A binder at this site has to grip a surface made largely of loops, rich in proline, glycine and small nonpolar side chains. Such a surface mixes modest hydrophobic patches with backbone groups that need a hydrogen-bond partner once water is pushed aside. The target is an N-acetyltransferase domain-containing protein from Actinomycetota, possibly just one domain of it, and the binder is an 87-residue helical minibinder.

Target sequence: MNVVLREATPADLDAVVEVFLACWRGSYAAVLPQSLVASISDERAVEMWTRALGSARGHTVVADDGERILGLTRWEVSGAAGQVHSLYVSPVAQGSGLGTRLLDHAEDAFVQQRVTSATLWVFAANGPSVGFYRSRGWRPDGATRVEPEFGQPELRLRKDLREGEPG

Starting binder: SLSSEEEEEIRAKFKKVVKEINAIYAQLMLQVYEEDNEESKELEKRYKALFKILIAIQDLAQTDPKTALKKAKILKKVFEKLLKARQ

Backbone model:
């Protein structure tokens, strides 16, 4: 499978929404209340991703195999701090290592922009995602939240990206 | 046969109880993920099983908020006891 990671364009909107909804209505539905899952309609997802793709503050990168978008990540940099906002892999591409490739891409961009510390939020109930991020060196930093939009508990994970001296 | 006003009050109380349970669950799971040992993995299974009960109660609340509120109050006491045991 020849998969290229590239910046999303407005032409990718429908494909990005499709990947997001497949993840949201699939694996997220297994760990979140049904009413929350249903609250993100097709129209709401389009609005969310139109805003994300139009934002000057961040970058959306898609995994493109030449026929379809198989995954995406969205992240931003503010000074020496980075934040991963989104990481979604289409169900048809799960287990292929694509999640690692997308996350590595964001982390490489953080290092290139001299980010020293990066964070992300993950639902506390989403053990598989916590496990994935931990296997990539992300660790809970003690912060928790419940956003009004979702009403579900989240944990902040952090990764130290500072270069060390050779020992 | 709940009036509109009675249902609104029950749903508001339910939302408050759920928010309280969610806050406790976040604290418990933070400790589980920070410790990451065999004991914490066993606690994780227990906390997640109880959290699935909350998920089911939230789904019930869509059609029977009065019963959901009663069940949520009982579950909150369980979560409060678990948090106290970890302090």
């Amino acid at each position: 499978m020849n998969v290229v990671l590239r910046e999303a364009t407005p032409a990718d909107l429908d494909a990005v929404v499709e990947v997001f909804l497949a993840c949201w209505r699939g694996s997220y539905a297994a760990v979140l209340p049904q009413s929350l899952v249903a609250s993100i309609s097709d129209e709401r997802a389009v609005e969310m991703w139109t805003r994300a793709l139009g934002s000057a503050r961040g970058h959306t990168v898609v995994a493109d195999d030449g026929e379809r978008i198989l995954g995406l990540t969205r992240w931003e940099v503010s000074g020496a701090a980075g934040q991963v906002h989104s990481l979604y892999v289409s169900p048809v591409a799960q287990g292929s290592g694509l999640g690692t490739r997308l996350l590595d891409h964001a982390e490489d961009a953080f290092v290139q922009q001299r980010v020293t510390s990066a964070t992300l939020w993950v639902f506390a109930a989403n053990g598989p995602s916590v496990g994935f991020y931990r296997s990539r060196g992300w660790r809970p930093d003690g912060a928790t939240r419940v956003e009004p939009e979702f009403g579900q508990p989240e944990l902040r994970l952090r990764k130290d990206l500072r270069e060390g001296e050779p020992g | 046969s709940l009036s509109s006003e009675e249902e609104e009050e029950i749903r508001a109380k339910f939302k408050k109880v759920v928010k309280e349970i969610n806050a406790i669950y976040a604290q418990l799971m933070l400790q589980v993920y920070e410790e990451d040992n065999e004991e914490s993995k066993e606690l994780e299974k227990r906390y997640k099983a109880l959290f699935k009960i909350l998920i089911a109660i939230q789904d019930l609340a869509q059609t029977d908020p009065k019963t959901a509120l009663k069940k949520a109050k009982i579950l909150k006491k369980v979560f409060e006891k678990l948090l106290k045991a970890r302090q």

Every structure here, and every gain, loss or tie, is computed rather than measured.

At the start, the binder's first helix lays Y25, A26, M29, L30 and Y33 across the target's surface around A124, P140 and T144. Binder N22 and Y33 hydrogen-bond to the target backbone, and binder D36 forms a salt bridge with target R134. From the second helix, F51 meets target A125 and P153, while I55, Q58, D59 and Q62 line the target's stretch from V31 to S35. Each design edits the running best, initially this starting binder, and is compared with it. Edits always refer to binder positions.

## Design 1: K19Y

With K19Y, the design is expected to be a much stronger binder. The lysine, on the first helix, has no lasting contact with the target, whereas the tyrosine rests against target V146 and P148. An aromatic ring offers a broad, rigid face to valine and proline, which probably explains much of the gain. Nearby binder residues also engage: F14 meets target F150, and K15 forms a salt bridge with target E149. K19Y is carried forward.

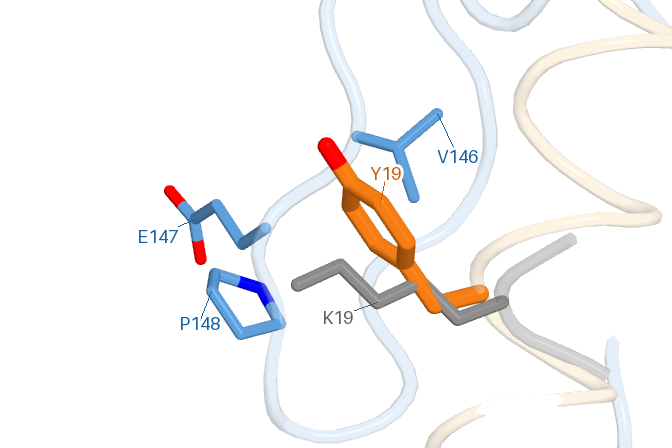
K19Y beside target V146, E147 and P148, with the old side chain in gray, the new one in orange and target residues in blue. Only one of the repeated predictions is pictured each time, with dashes for its possible hydrogen bonds; a bond that most other predictions lack is treated as absent in the text.

## Design 2: A23T+Y25F

A23T+Y25F is expected to give a stronger binder. Position 23 only grazes target V146 as either residue, and the ring at 25 lies against target A124, A125 and P153 with or without its hydroxyl. The unchanged contacts do not explain the gain. Phenylalanine may suit this nonpolar patch because it has no hydroxyl to strip of water, but the two first-helix edits are not separated here. Both join the running best.

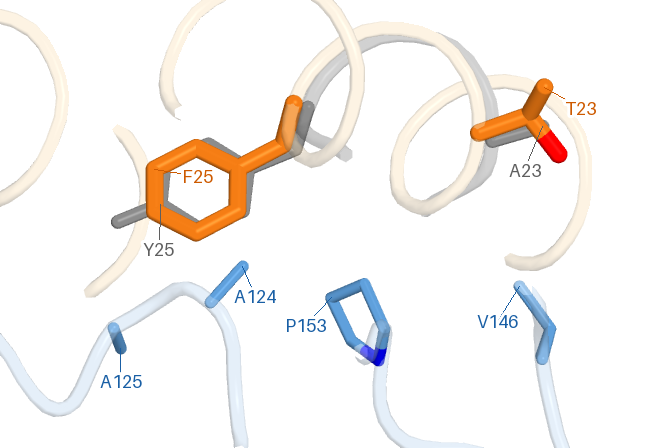
A23T+Y25F with target A124, A125, V146 and P153.

## Design 3: M29K+I55F

The design carrying M29K+I55F is expected to be a much weaker binder. Lysine at 29 keeps methionine's contact with target A124 and adds L155, placing a charged side chain among nonpolar neighbours. On the second helix, phenylalanine at 55 meets target L32 and P33, as isoleucine does. Binder Y33 also shifts, trading its hydrogen bonds to the backbone of target A124 and G127 for one to W138. A partly buried charge, the bulkier ring or both could be responsible. Neither edit is kept.

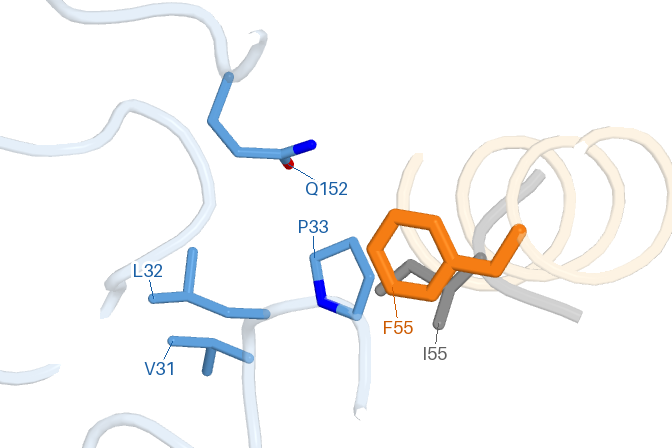
I55F with target V31, L32, P33 and Q152.

## Design 4: N22A+D59Q

After N22A+D59Q, a weaker binder is expected. Alanine at 22 still touches target V146 and P153 but cannot make asparagine's hydrogen bond to the backbone of G151. Glutamine at 59 gives up aspartate's bond to the backbone of target Q34, and binder F25 slips off target A124. Losing polar anchors is a plausible cause, though this pair cannot show which edit matters. The running best stands.

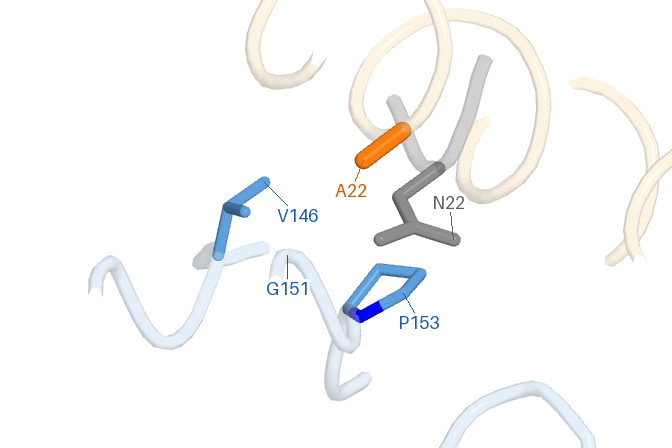
N22A with target V146, G151 and P153.

## Design 5: I55K

I55K is expected to make an about equally strong binder. Isoleucine sits against target L32 and P33; lysine keeps those contacts, adds target V31 and hydrogen-bonds to the backbone of target A30 and V31. Its hydrocarbon stem can stand in for a nonpolar side chain, while the new bonds may only repay the cost of fixing and partly dehydrating its tip. The edit is not adopted.

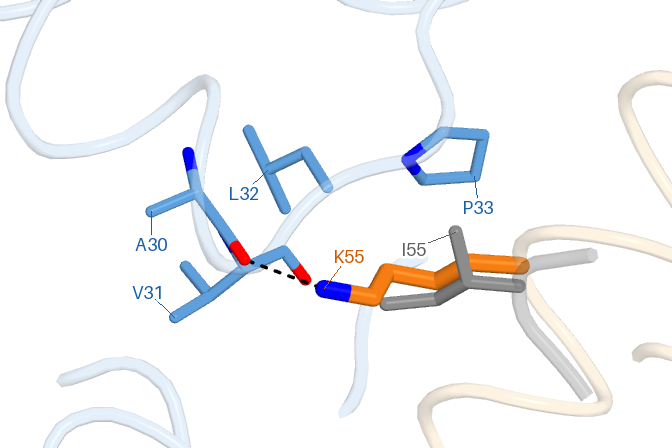
I55K with target A30, V31, L32 and P33.

## Design 6: A26M+D59Y

With A26M+D59Y, the result is expected to be a weaker binder. Alanine at 26 touches target T144, and methionine reaches beyond it to V146, P153 and L155. Meanwhile binder Y19 loses target V146, binder E34 loses target P140, and tyrosine at 59 forfeits the backbone bond to target Q34. Methionine may crowd a spot where the helix lies close, though its effect is not isolated. Both edits are dropped.

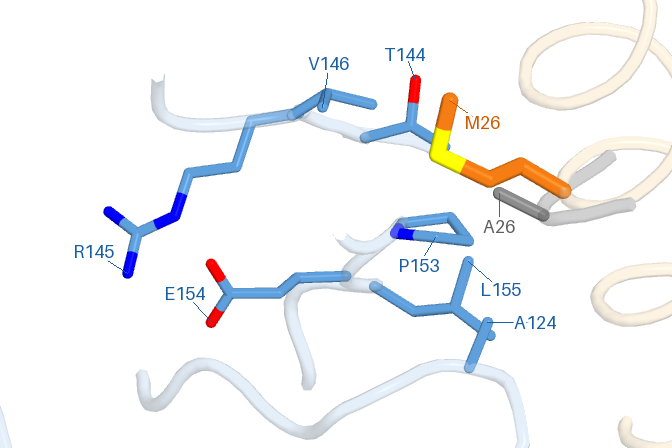
A26M with nearby target residues, including T144, V146, P153 and L155.

## Design 7: L43H

The L43H design is expected to be neither a stronger nor a weaker binder. This second-helix position makes no persistent contact with the target as leucine or histidine, so the interface probably feels little of the change in polarity. Leucine stays.

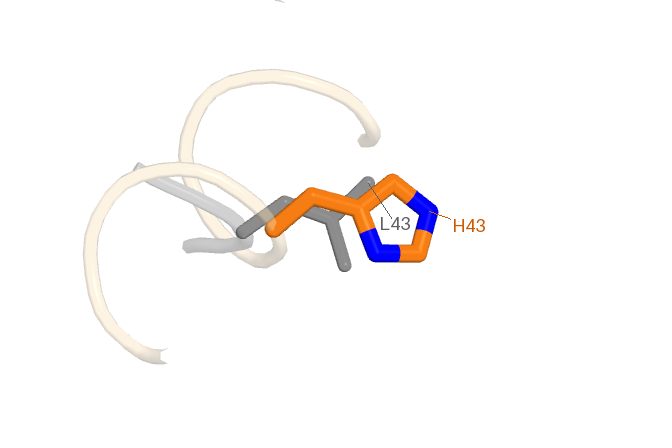
L43H, with no target residue close enough to be drawn.

## Design 8: N22W

On its own, N22W is expected to yield a weaker binder. Tryptophan covers target V146, G151 and P153 but lacks asparagine's hydrogen bond to the G151 backbone, and binder F25 loses touch with target P153. The inference is that a compact polar side chain serves this spot better than a large ring, which may also displace its neighbour. N22 remains.

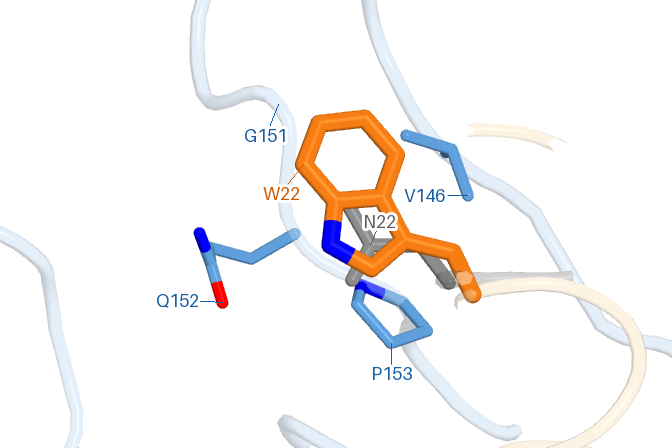
N22W with target V146, G151, Q152 and P153.

## Design 9: F25W+Q58Y

F25W+Q58Y is expected to produce a much weaker binder. Tryptophan at 25 meets the same target residues as phenylalanine: A124, A125 and P153. Tyrosine at 58 loses glutamine's contact with target P33. The larger ring at 25 may fit poorly, or the lost contact may matter, but these modest changes do not fully explain so large a drop. Neither edit goes forward.

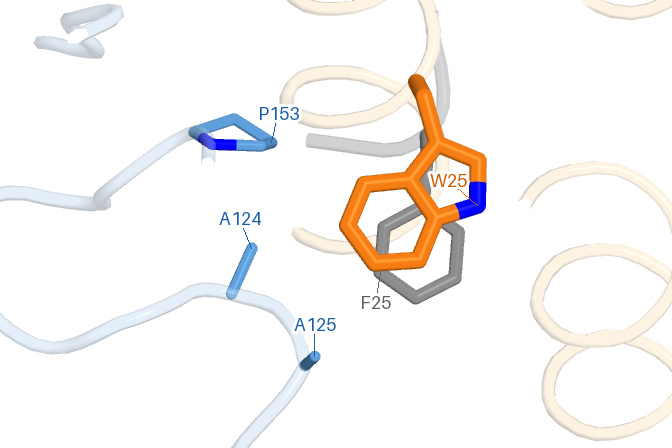
F25W with target A124, A125 and P153.

## Design 10: D59K

With D59K, a binder of about the same strength is expected. The charge reverses and the hydrogen bond to the backbone of target Q34 disappears, so that bond appears dispensable, perhaps because water readily replaces it. This turns suspicion toward N22A in design 4 and A26M in design 6, although glutamine and tyrosine at 59 need not behave like lysine. The running best keeps D59.

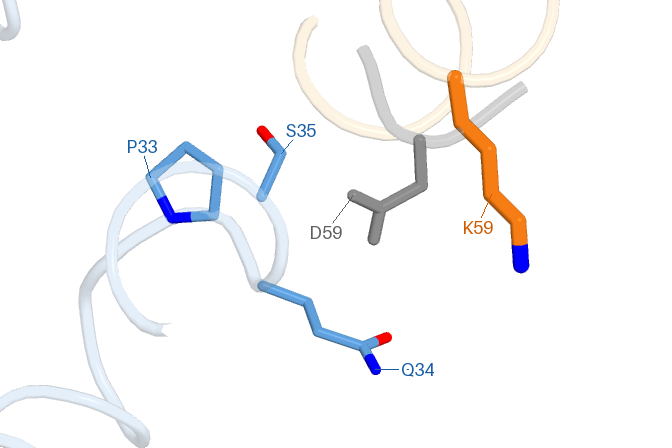
D59K with target P33, Q34 and S35.

## Design 11: M29T+L30A

The M29T+L30A design is expected to be a weaker binder. Methionine at 29 rests on target A124, and leucine at 30 covers target P140, G142 and T144; their shorter replacements only skim the surface. Binder Y33 also loses its hold on target G127. This part of the helix seems to need side chains long enough to reach the target's loops, though the loss cannot be divided between the edits. Both are discarded.

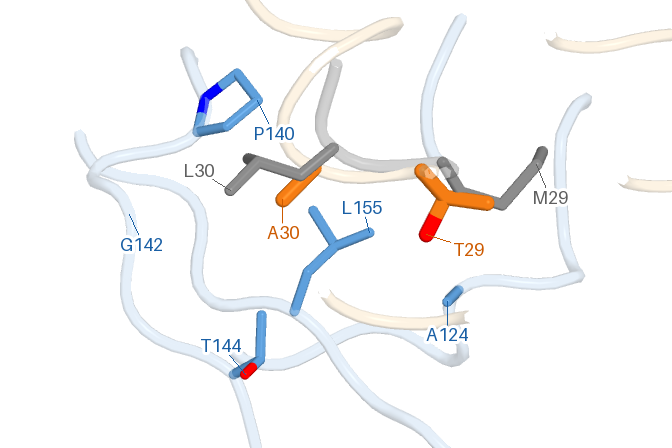
M29T+L30A with target A124, P140, G142, T144 and L155.

## Design 12: N22H+Y33F

For N22H+Y33F, the expectation is a much weaker binder. Histidine at 22 preserves the bond to target G151 but exchanges contact with V146 for Q152. Phenylalanine at 33, lacking the hydroxyl, loses the bonds to the backbone of target A124 and G127 and moves toward R139, P140 and L157. Either the relocated ring or the larger residue at 22 could disturb how the helix sits. The running best is unchanged.

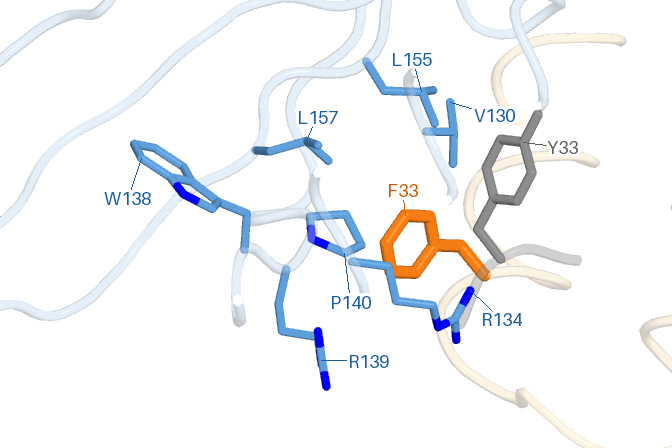
Y33F with target residues including V130, R134, R139, P140 and L157.

## Design 13: T23A+Q62E

T23A+Q62E is expected to leave the binder about as strong as before. Position 23 still just brushes target V146, and position 62 does the same at target S35. Since returning to alanine at 23 has no apparent cost, Y25F is the likelier source of the gain in design 2, provided Q62E hides no loss. These edits are not retained.

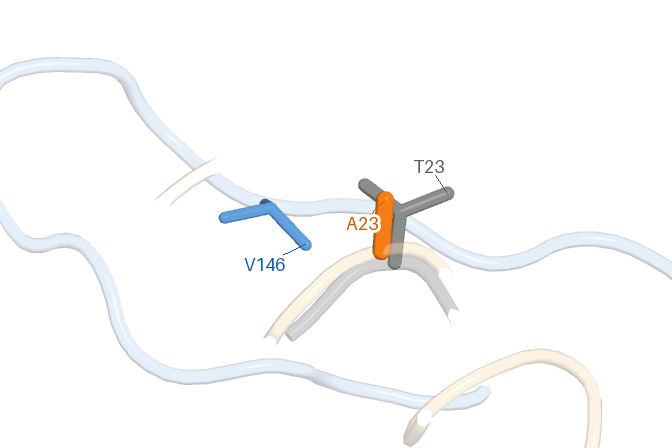
T23A beside target V146.

## Design 14: Y33L+I55V

With Y33L+I55V, the design is expected to be a comparable binder. Leucine at 33 loses tyrosine's side-chain hydrogen bonds and its contacts with target G127 and L155, but it still touches V130, and its own backbone still bonds to R134. Valine at 55 keeps target P33 and loses target L32. The tyrosine hydroxyl therefore looks nonessential, and its absence alone is unlikely to explain design 12. Binder Y33 and I55 stay.

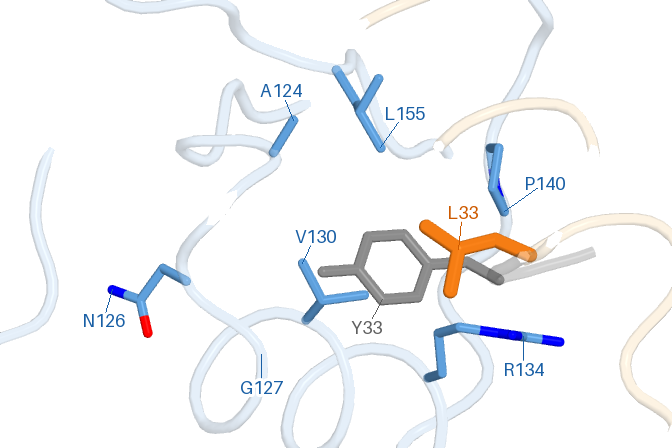
Y33L with target residues including A124, G127, V130, R134 and L155.

## Design 15: L30I+Q58E

L30I+Q58E is expected to make a weaker binder. Isoleucine at 30 keeps target P140 and G142 but swaps T144 for L155, and glutamate at 58 loses contact with target P33. Branching closer to the backbone may fit less well at 30. The P33 contact also vanishes in design 9, which hints at a role for binder Q58, but neither design isolates it. The pair is set aside.

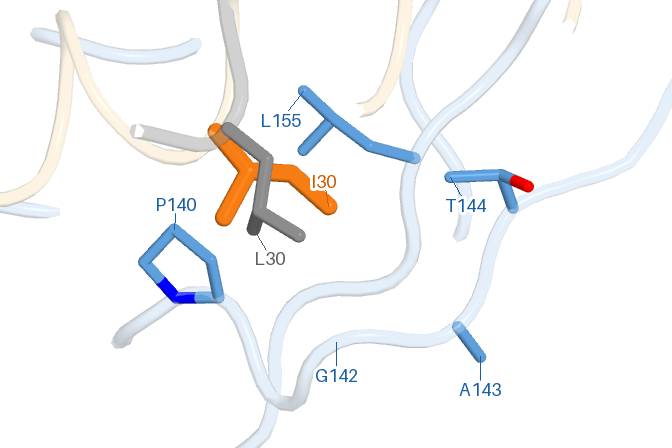
L30I with target P140, G142, A143, T144 and L155.

## Design 16: Q31K+K48L

The design with Q31K+K48L is expected to be a stronger binder. Position 31 has no stable target contact before or after. On the second helix, lysine at 48 only grazes target A125 and G127, whereas leucine settles against A125. Binder Y19 also gains target E147, while binder Y33 loses its bond to target G127. Covering an alanine methyl group with an uncharged side chain is a plausible benefit, though Q31K may contribute indirectly. Both edits are carried forward.

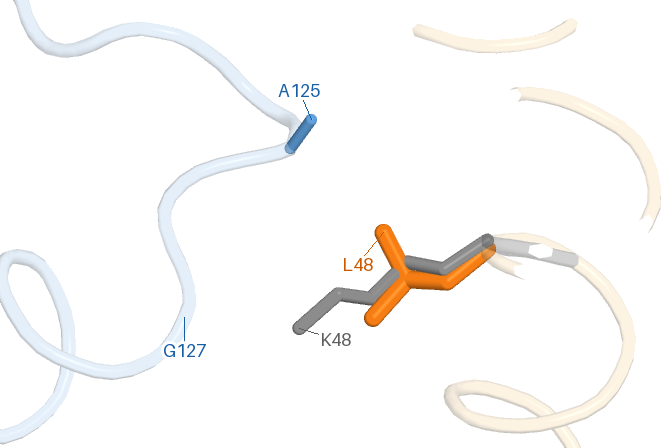
K48L with target A125 and G127.

## Design 17: E9K+K76L

After E9K+K76L, an about equally strong binder is expected. Position 9 on the first helix and position 76 on the third make no sustained contact with the target in either form, which probably explains why changing their charges matters so little. Neither edit is kept.

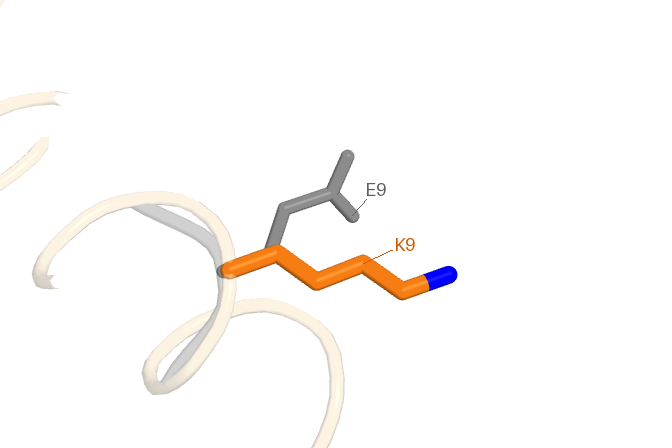
E9K, with no target residue near enough to be shown.

## What this target wants

The best design overall is design 16, which carries K19Y+A23T+Y25F+Q31K+K48L. It is expected to be a much stronger binder than the start, and its interface is predicted with confidence.

Final binder: SLSSEEEEEIRAKFKKVVYEINTIFAQLMLKVYEEDNEESKELEKRYLALFKILIAIQDLAQTDPKTALKKAKILKKVFEKLLKARQ

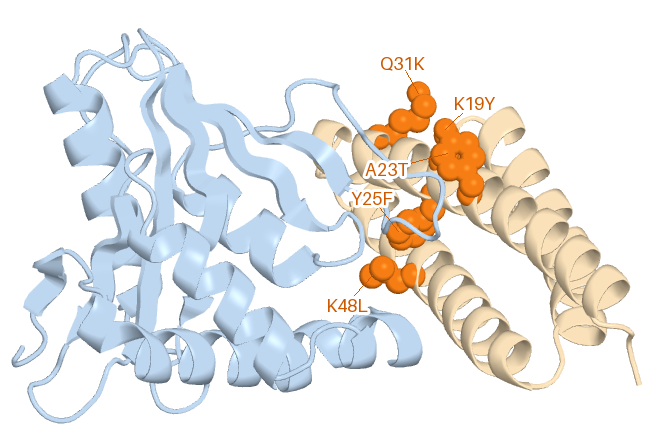
The whole final complex, with the target in pale blue, the binder in pale orange and side chains that differ from the start as orange spheres.

The predictions favor a first helix that covers the target's loops with well-fitted, mostly nonpolar side chains. The clearest preference is for tyrosine at binder position 19, against target V146 and P148, accompanied by binder F14, K15 and V18 around target E149 and F150. Asparagine is favored at 22, where it bonds to the backbone of target G151. On the less direct evidence of paired edits, the predictions also favor phenylalanine at 25, a small residue at 26, and long nonpolar side chains at 29 and 30. Position 33 appears to accept tyrosine or leucine against target V130.

On the binder's second helix, the favored arrangement has leucine at 48 joining F51 on target A125, and probably glutamine at 58 against target P33. Position 55 tolerates lysine, and apparently valine, while 59 can do without its hydrogen bond. The predictions argue against tryptophan at 22 and, more tentatively, against alanine or histidine there, extra bulk at 25, 26 or 55, lysine at 29, phenylalanine at 33, and shortening 29 and 30. Touching more of this target is not enough to improve predicted binding; a side chain also seems to need a size and polarity that suit its patch.